# Reading a minibinder interface on a Thermoanaerobaculum thioesterase

The target is a thioesterase domain-containing protein from Thermoanaerobaculum: MMRSLPYQPWCPVCGDPNTNPKALGLRFALDEATGTVFGSVRFQAGQLGYAGRVHGGVVAMVLDEAMAWACAFRARSFCTTGELKLKLKAAVPPDQALTVKAWVEEARGPYLRARGELVSAENALLVTASGTFAAMPREESLNLRRFLRFQPQDLDVLTGLPFGEQSPDACQ

The starting binder is a helical miniprotein of 78 residues: SAQAARDAARARFLERLLAQEAFLRKIFKPKEYKNFKEDAKYTIKLLRSKNPEDAKEGRKLFNVVLRALAHYIKKALQ

This is the structural model for those sequences.
């Protein structure tokens, strides 16, 4: 089942542009059956490197976040990036809807390897990514969870269950 | 206060629940059991905190822990 993921208001990738004007505003979703993360992104002039080309570092932060979500679901804990590698197979154009994909390739204890891809609307592979991630202690993840913005239907990666509606008394 | 009494009751409930190790091991697979225990212990810590923001977060996590338990009990029944 495809489930939407929450966001952090100030994040440069998934943040709210009204809170962070530089945020891309991506909203990711996860396929619960495969653990695969998906997103759609349209890059704008503010994300260019060379003329007509999205900056490689901007692509890197998008794929890093997508891979981190996949790792968080697999680990049931938020993860920190160790290494991040991109292969830029083709120029990434602005002003087109592109697909982000990410998944966990291997997990051993708290350590995970993940993959990411950026794909054109025509299914051309523009960028591949790989990364290593380390799961945080669970208490640290629960503390960081306080800063996420959830809708009731959003997947809570720490439980693997929908976030659900919260009682006003519990929130107060 | 009434709120402090309710929070103490929530914390005691989780302590009694954590003591039911045989039951919990039947409900949860090993990794899920470890996570459940850590979550319940952290929730107890927050509910007993003198910091009102911690106690508030503890009440939210209490609901999360109970929903997880209900989910895994239901799963274990079939």
């Amino acid at each position: 089942m495809m489930r939407s993921l929450p966001y952090q208001p100030w994040c440069p990738v998934c943040g709210d542009p009204n809170t962070n004007p530089k945020a891309l505003g991506l909203r990711f979703a996860l396929d619960e059956a495969t653990g695969t993360v998906f997103g759609s992104v349209r890059f704008q002039a503010g994300q260019l490197g060379y003329a007509g080309r999205v900056h490689g570092g901007v692509v890197a932060m998008v794929l890093d976040e997508a891979m981190a979500w996949a790792c968080a679901f697999r680990a049931r804990s938020f993860c920190t990036t160790g290494e991040l590698k991109l292969k830029l197979k083709a120029a990434v154009p602005p002003d087109q809807a592109l697909t982000v994909k990410a998944w966990v390739e291997e997990a051993r204890g708290p350590y995970l390897r993940a993959r990411g891809e950026l794909v054109s609307a025509e299914n051309a592979l523009l960028v591949t990514a790989s990364g290593t991630f380390a799961a945080m202690p669970r208490e640290e993840s629960l503390n960081l969870r306080r800063f996420l913005r959830f809708q009731p239907q959003d997947l809570d990666v720490l439980t693997g269950l929908p976030f659900g509606e919260q009682s006003p008394d519990a929130c107060q | 206060s009434a709120q402090a009494a309710r929070d103490a009751a929530r914390a005691r409930f989780l302590e009694r629940l954590l003591a039911q190790e045989a039951f919990l091991r039947k409900i949860f697979k090993p990794k899920e059991y470890k996570n459940f225990k850590e979550d319940a212990k952290y929730t107890i810590k927050l509910l007993r905190s003198k910091n009102p923001e911690d106690a508030k977060e503890g009440r939210k996590l209490f609901n999360v822990v109970l929903r997880a338990l209900a989910h895994y009990i239901k799963k274990a029944l079939q």

The site includes a target helix bearing R138, E139, L142, N143, R145 and R146, and a loop running from T159 to P168. The binder faces it with helices 3 and 4. All structures and binding effects here come from computation, and none is a laboratory measurement. Each round makes swaps in the parent sequence, the best binder so far.

## 1. Position 42

What is the verdict on Y42→F? Neutral, by prediction. On binder helix 3, either ring rests against target E139 and L142, so the hydroxyl seems to matter little in this setting. The parent sequence stays.

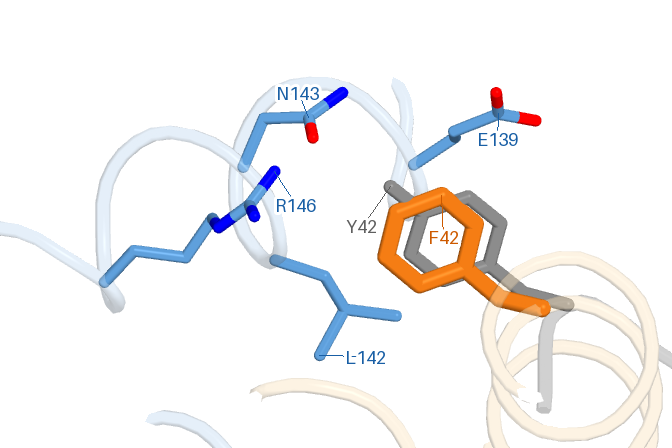
Y42→F beside target E139 and L142, with the old side chain gray, the new one orange and target residues blue. Here and below, any dashes link polar atoms that lie close in one sampled model; some don't hold up in repeat predictions, and the text doesn't count them.

## 2. Positions 42, 60 and 71

If the binder carried Y42→F, K60→R and H71→Y, would it bind more strongly? Yes, far more strongly in the prediction. The pose shifts, and F42 adds target N143 to its contacts. On helix 4, R60 reaches target F163 and P168, where lysine had no steady partner, while Y71 takes over histidine's contact with L161.

Binder L61 and V64 now also meet target F163, and binder R67 hydrogen-bonds to the G164 backbone. This wider hold on the loop probably explains the gain, though no single swap can claim it. All three enter the parent sequence.

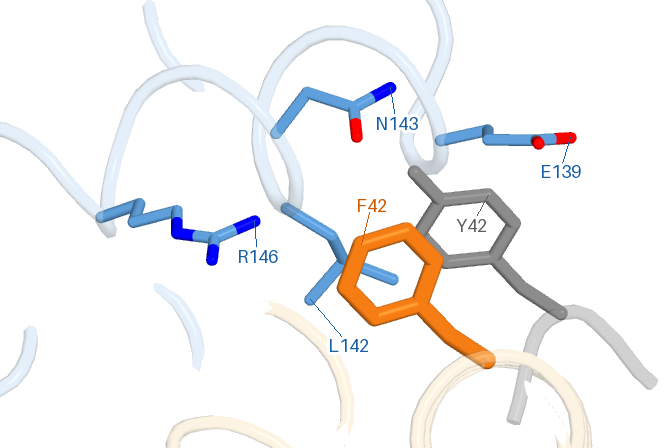
Y42→F with target E139, L142, N143 and R146.

## 3. Position 63

Which way, if any, does N63→R move binding? Upward, the model predicts. Asparagine on helix 4 only grazes target E165. The longer, positively charged arginine lies against it and forms a salt bridge, the likely source of the gain. R63 is carried forward.

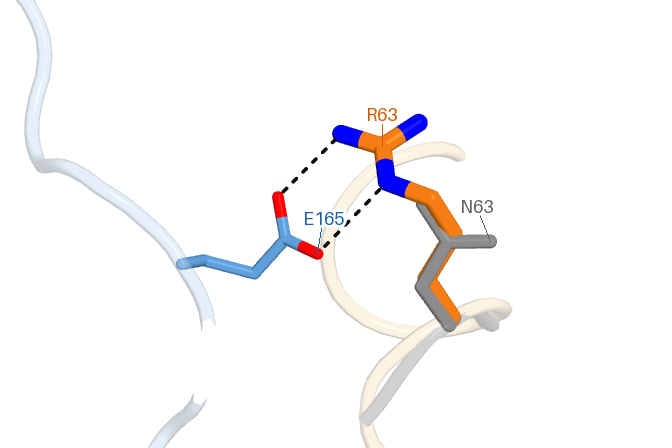
N63→R next to target E165.

## 4. Positions 2, 20 and 53

How do A2→D, Q20→N and E53→A fare? They are predicted to be neutral. Position 2 in helix 1 and position 20 in a loop make no lasting target contact before or after. Position 53 on helix 4 hydrogen-bonds to target R146 through its backbone, which alanine does too. None is kept.

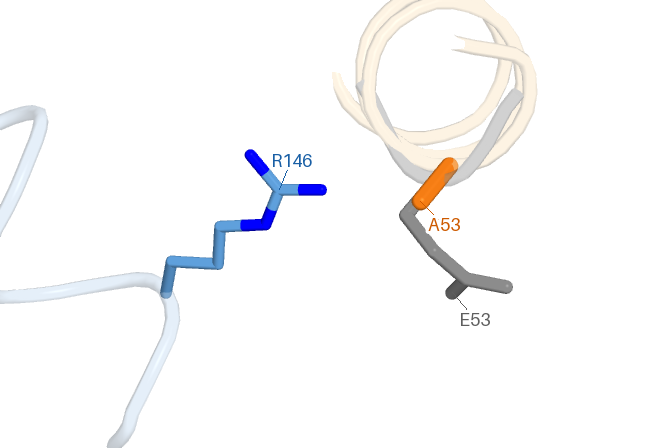
E53→A near target R146.

## 5. Position 67

Would R67→H strengthen binding? No, it is predicted to weaken it greatly. From helix 4, arginine hydrogen-bonds to the backbone of target F163 and G164 and forms a salt bridge with E165. Histidine, shorter and mostly uncharged, merely brushes G164 and E165. New contacts from binder E38 and V64 apparently cannot compensate, and R67 stays.

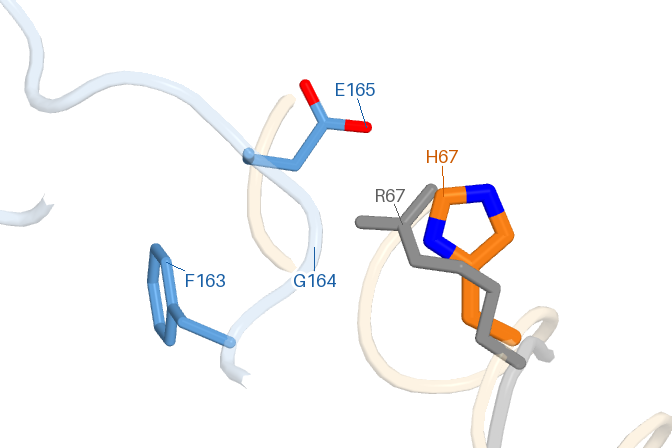
R67→H beside target F163, G164 and E165.

## 6. Positions 2, 35 and 60

Where do A2→E, N35→W and R60→K take binding? Downward, by prediction. E2 stays clear of the target. W35 on helix 3 keeps asparagine's contact with target R138 and adds R76, K60 meets F163 and E165 as arginine does, and binder E38 gains a salt bridge to R138. The contacts do not explain the loss, and the swaps are dropped.

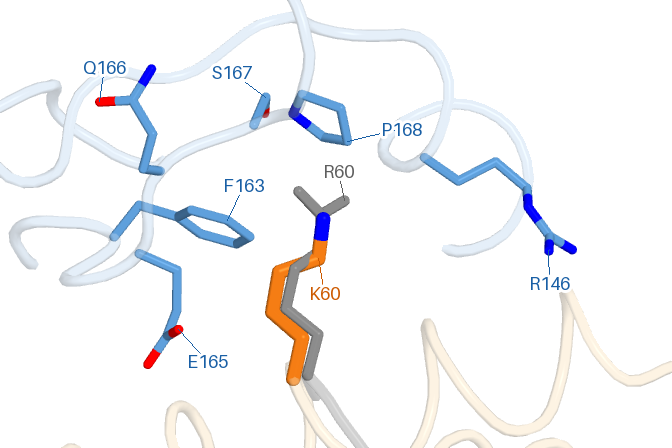
R60→K among target F163, E165 and P168.

## 7. Positions 39 and 42

What is the verdict on D39→Q with F42→M? Severely detrimental, in the prediction. The variant cannot be placed reliably on the target. In the parent sequence, D39 on helix 3 forms a salt bridge with target R138, and F42 covers E139, L142 and N143. Losing the charge, the ring or both could be responsible. Neither swap is kept.

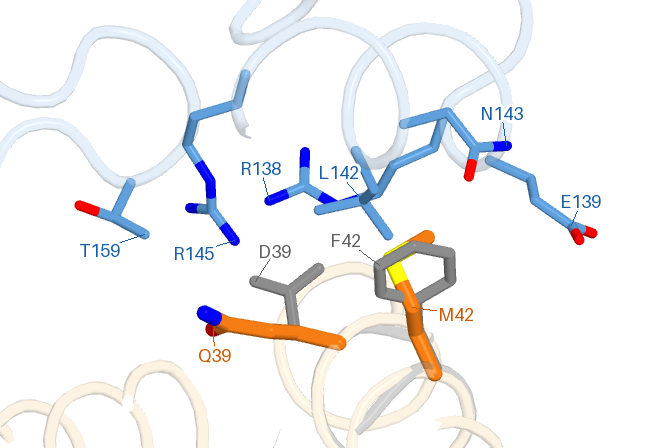
D39→Q and F42→M overlaid on the parent pose, near target R138, E139 and L142.

## 8. Positions 60 and 63

With R60→K and R63→E, would the binder hold more tightly? No, predicted binding falls steeply. Both positions let go of the target, and the salt bridge from 63 to target E165 disappears. The pose shifts, parting binder L61 and V64 from target F163 and binder E53 from R146. Since K60 keeps its contacts in round 6, repulsion between E63 and target E165 is a plausible but unproven cause. Both arginines stay.

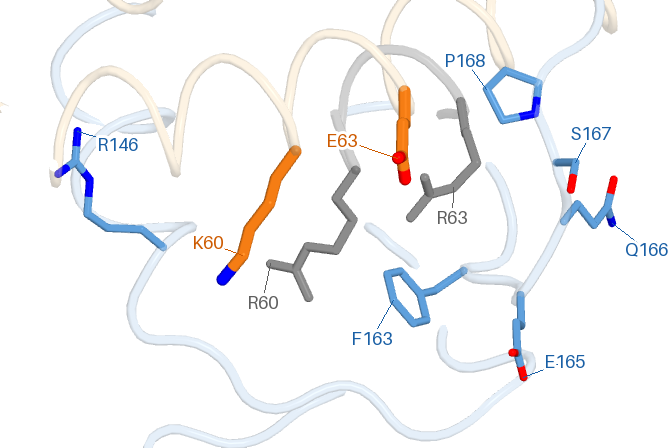
R60→K and R63→E near target F163 and E165.

## 9. Position 42

In what direction, if any, does F42→Y move binding? Downward, according to the model. Tyrosine keeps target L142 and N143, even hydrogen-bonding to N143, but loses E139. The two rings tie in round 1, so the preference seems to depend on the surrounding swaps and the shifted pose. An added hydrogen bond need not be a net gain, and F42 stays.

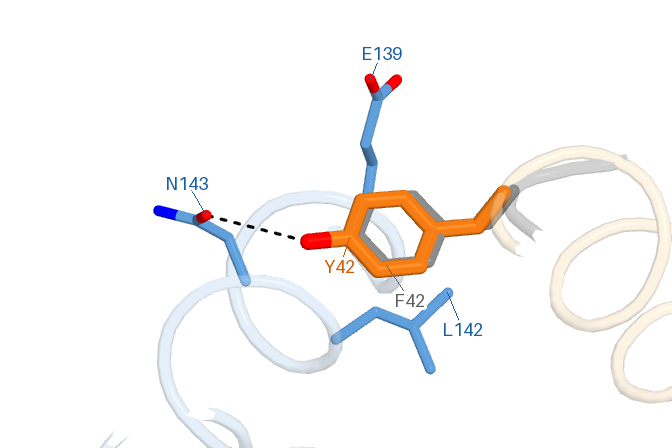
F42→Y against target E139, L142 and N143.

## 10. Positions 31, 60 and 61

How should we judge K31→Q, R60→E and L61→F? As highly detrimental, by prediction. Position 31 on helix 3 loses a faint touch on target R74 and A75. E60 leaves target F163 and E165, and F61 trades F163 for L142 and R145. The pose shifts, breaking binder R63's salt bridge and E53's backbone hydrogen bond. An acid near target E165 is again suspect, though the bulkier F61 may contribute. The parent sequence stands.

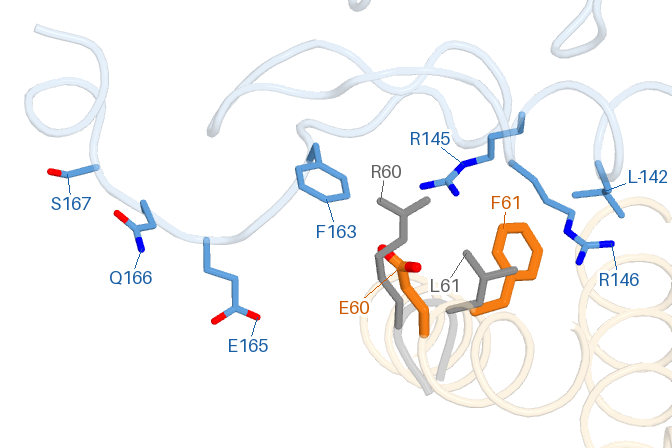
R60→E and L61→F among target L142, R145, F163 and E165.

## 11. Positions 42, 54 and 60

Would F42→S, D54→W and R60→K improve binding? No, it is expected to be much weaker. No dependable pose emerges. Serine lacks the ring that covers target L142, and tryptophan cannot replace the salt bridge from D54 on helix 4 to target R146. Their effects cannot be separated from that of K60, and all three are discarded.

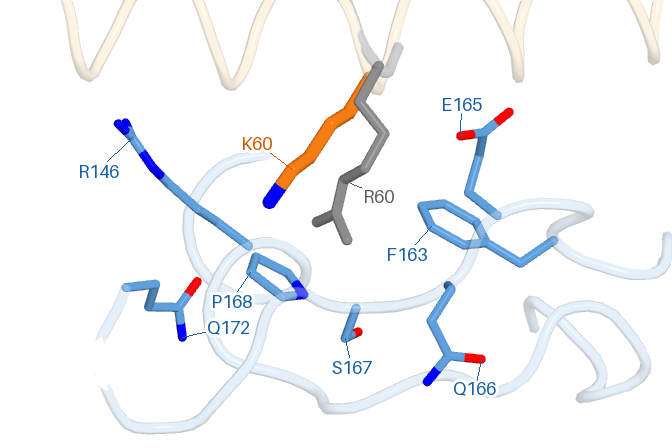
R60→K overlaid on the parent pose, near target F163 and E165.

## 12. Position 42

Which way does F42→A send binding? Sharply downward, in the prediction. Alanine loses target E139 and N143 and scarcely reaches L142. Binder D39 now meets target L142, but binder L61 loses F163. This lone swap suggests that the ring both covers the target helix and steadies the wider interface. F42 remains.

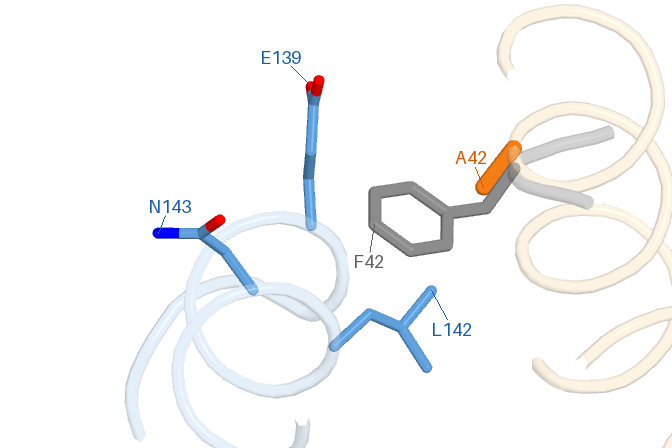
F42→A facing target E139, L142 and N143.

## 13. Position 64

What is the verdict on V64→Y? Strongly detrimental, the model predicts. Valine on helix 4 sits against target F163, whereas the tyrosine variant finds no trustworthy placement. The space probably suits a compact nonpolar group and cannot take a large ring. V64 is retained.

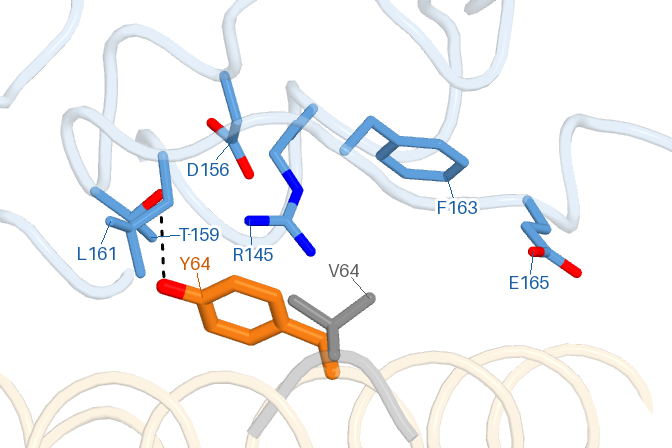
V64→Y overlaid on the parent pose, near target L161, F163 and E165.

## 14. Positions 67 and 71

If the binder carried R67→H and Y71→D, would binding strengthen? No, the prediction is far weaker binding. The pose becomes uncertain. H67 is already costly alone in round 5. Aspartate also replaces the ring against nonpolar target L161 with a charge, which may add to the damage. Neither is adopted.

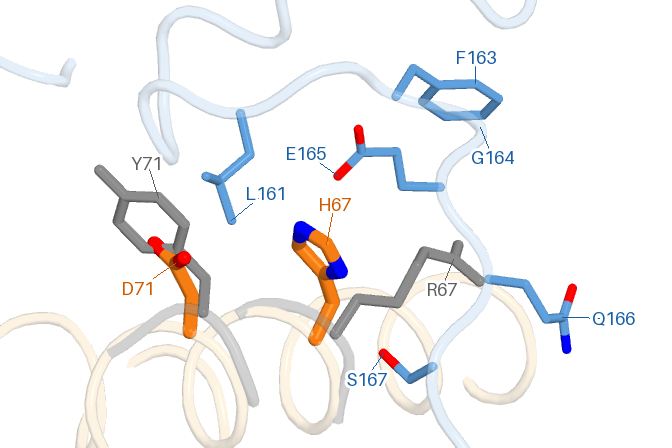
R67→H and Y71→D overlaid on the parent pose, near target L161, G164 and E165.

## 15. Positions 42 and 68

Where do F42→M and A68→D move binding? Far downward, by prediction. The model cannot settle on a pose. A68 on helix 4 lightly touches target L161, an unwelcoming neighbour for a charge. M42 also features in round 7's loss, but is never tried alone, so either swap could be at fault. The parent sequence stays.

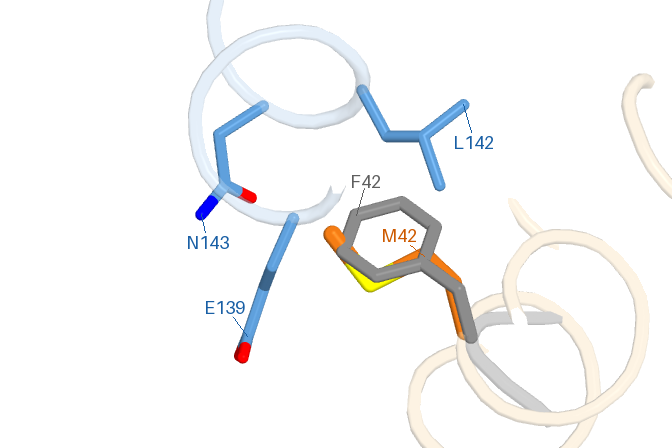
F42→M overlaid on the parent pose, near target E139, L142 and N143.

## 16. Positions 57 and 68

How do E57→Y and A68→V fare? They are predicted to be beneficial. Y57 on helix 4 keeps glutamate's contact with target R146, and aromatic rings often pair well with arginine. V68 settles against target T159 and L161, where alanine hardly reaches L161. Better filling of that nonpolar gap may help, though neither swap is tested alone. Both join the parent sequence.

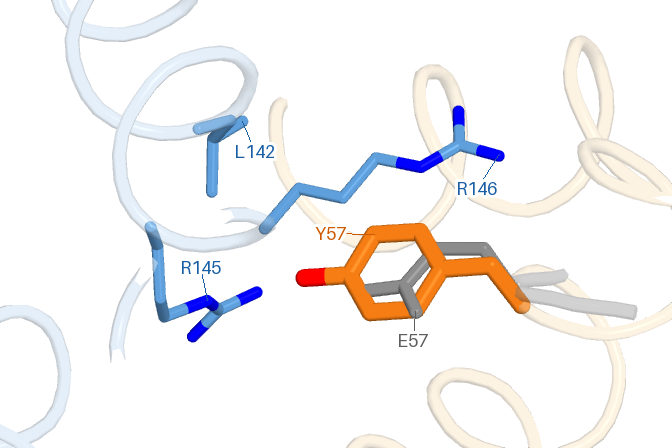
E57→Y beside target L142, R145 and R146.

## 17. Positions 54 and 61

Would D54→E with L61→M tighten binding? No, it is predicted to weaken. E54 keeps the charge but loses the salt bridge to target R146, and M61 leaves F163 to skim L142 and R145. Binder Y57 gains hydrogen bonds to target R145 and the L142 backbone, but binder E53, R60 and V68 each lose a contact. Length and shape seem to matter even in conservative swaps. Both are dropped.

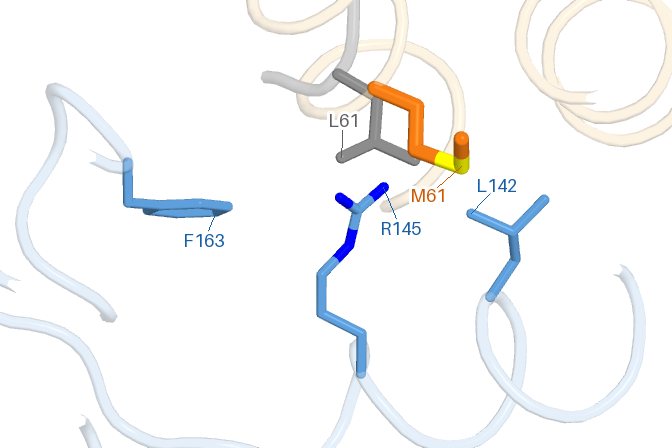
L61→M among target L142, R145 and F163.

## 18. Positions 39, 60 and 71

In what direction do D39→W, R60→N and Y71→W move binding? Steeply downward, in the prediction. No credible pose results. W39 cannot form a salt bridge with target R138, N60 has less reach toward F163 and E165, and W71 brings extra bulk beside L161. Any of these could contribute, and none is kept.

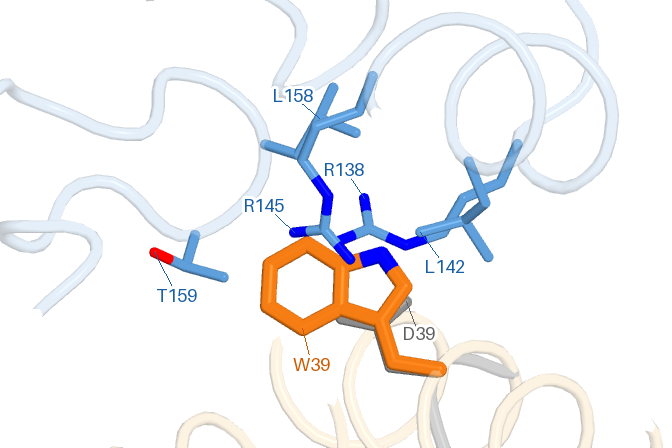
D39→W overlaid on the parent pose, near target R138, L142 and R145.

## What this target wants

The best design comes from round 16 and carries Y42→F, E57→Y, K60→R, N63→R, A68→V and H71→Y. It is predicted to bind far better than the start, with a confidently modelled interface.

Its sequence is: SAQAARDAARARFLERLLAQEAFLRKIFKPKEYKNFKEDAKFTIKLLRSKNPEDAKYGRRLFRVVLRVLAYYIKKALQ

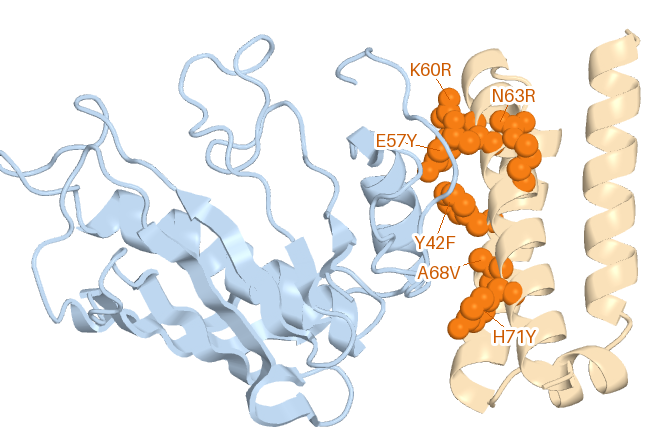
The final complex, with the target pale blue, the binder pale orange and the changed side chains as orange spheres.

Along the target helix, the predictions favor phenylalanine at binder position 42, over E139, L142 and N143. Around it, binder D39, K45 and D54 form salt bridges with target R138, E139 and R146, and Y57 lies against R146, though none of these four is tested alone.

At the target loop, they favor arginines at binder positions 60, 63 and 67 around E165, with the clearest evidence for 63 and 67. They also favor modest nonpolar side chains, with L61 and V64 against target F163, and V68 joining the Y71 ring at L161.

The predictions argue against shrinking 42, putting a large ring at 64 or shortening 67 to histidine. On evidence from combined swaps only, they also discourage acids facing target E165 or L161 and disturbing the salt bridges at binder positions 39 and 54.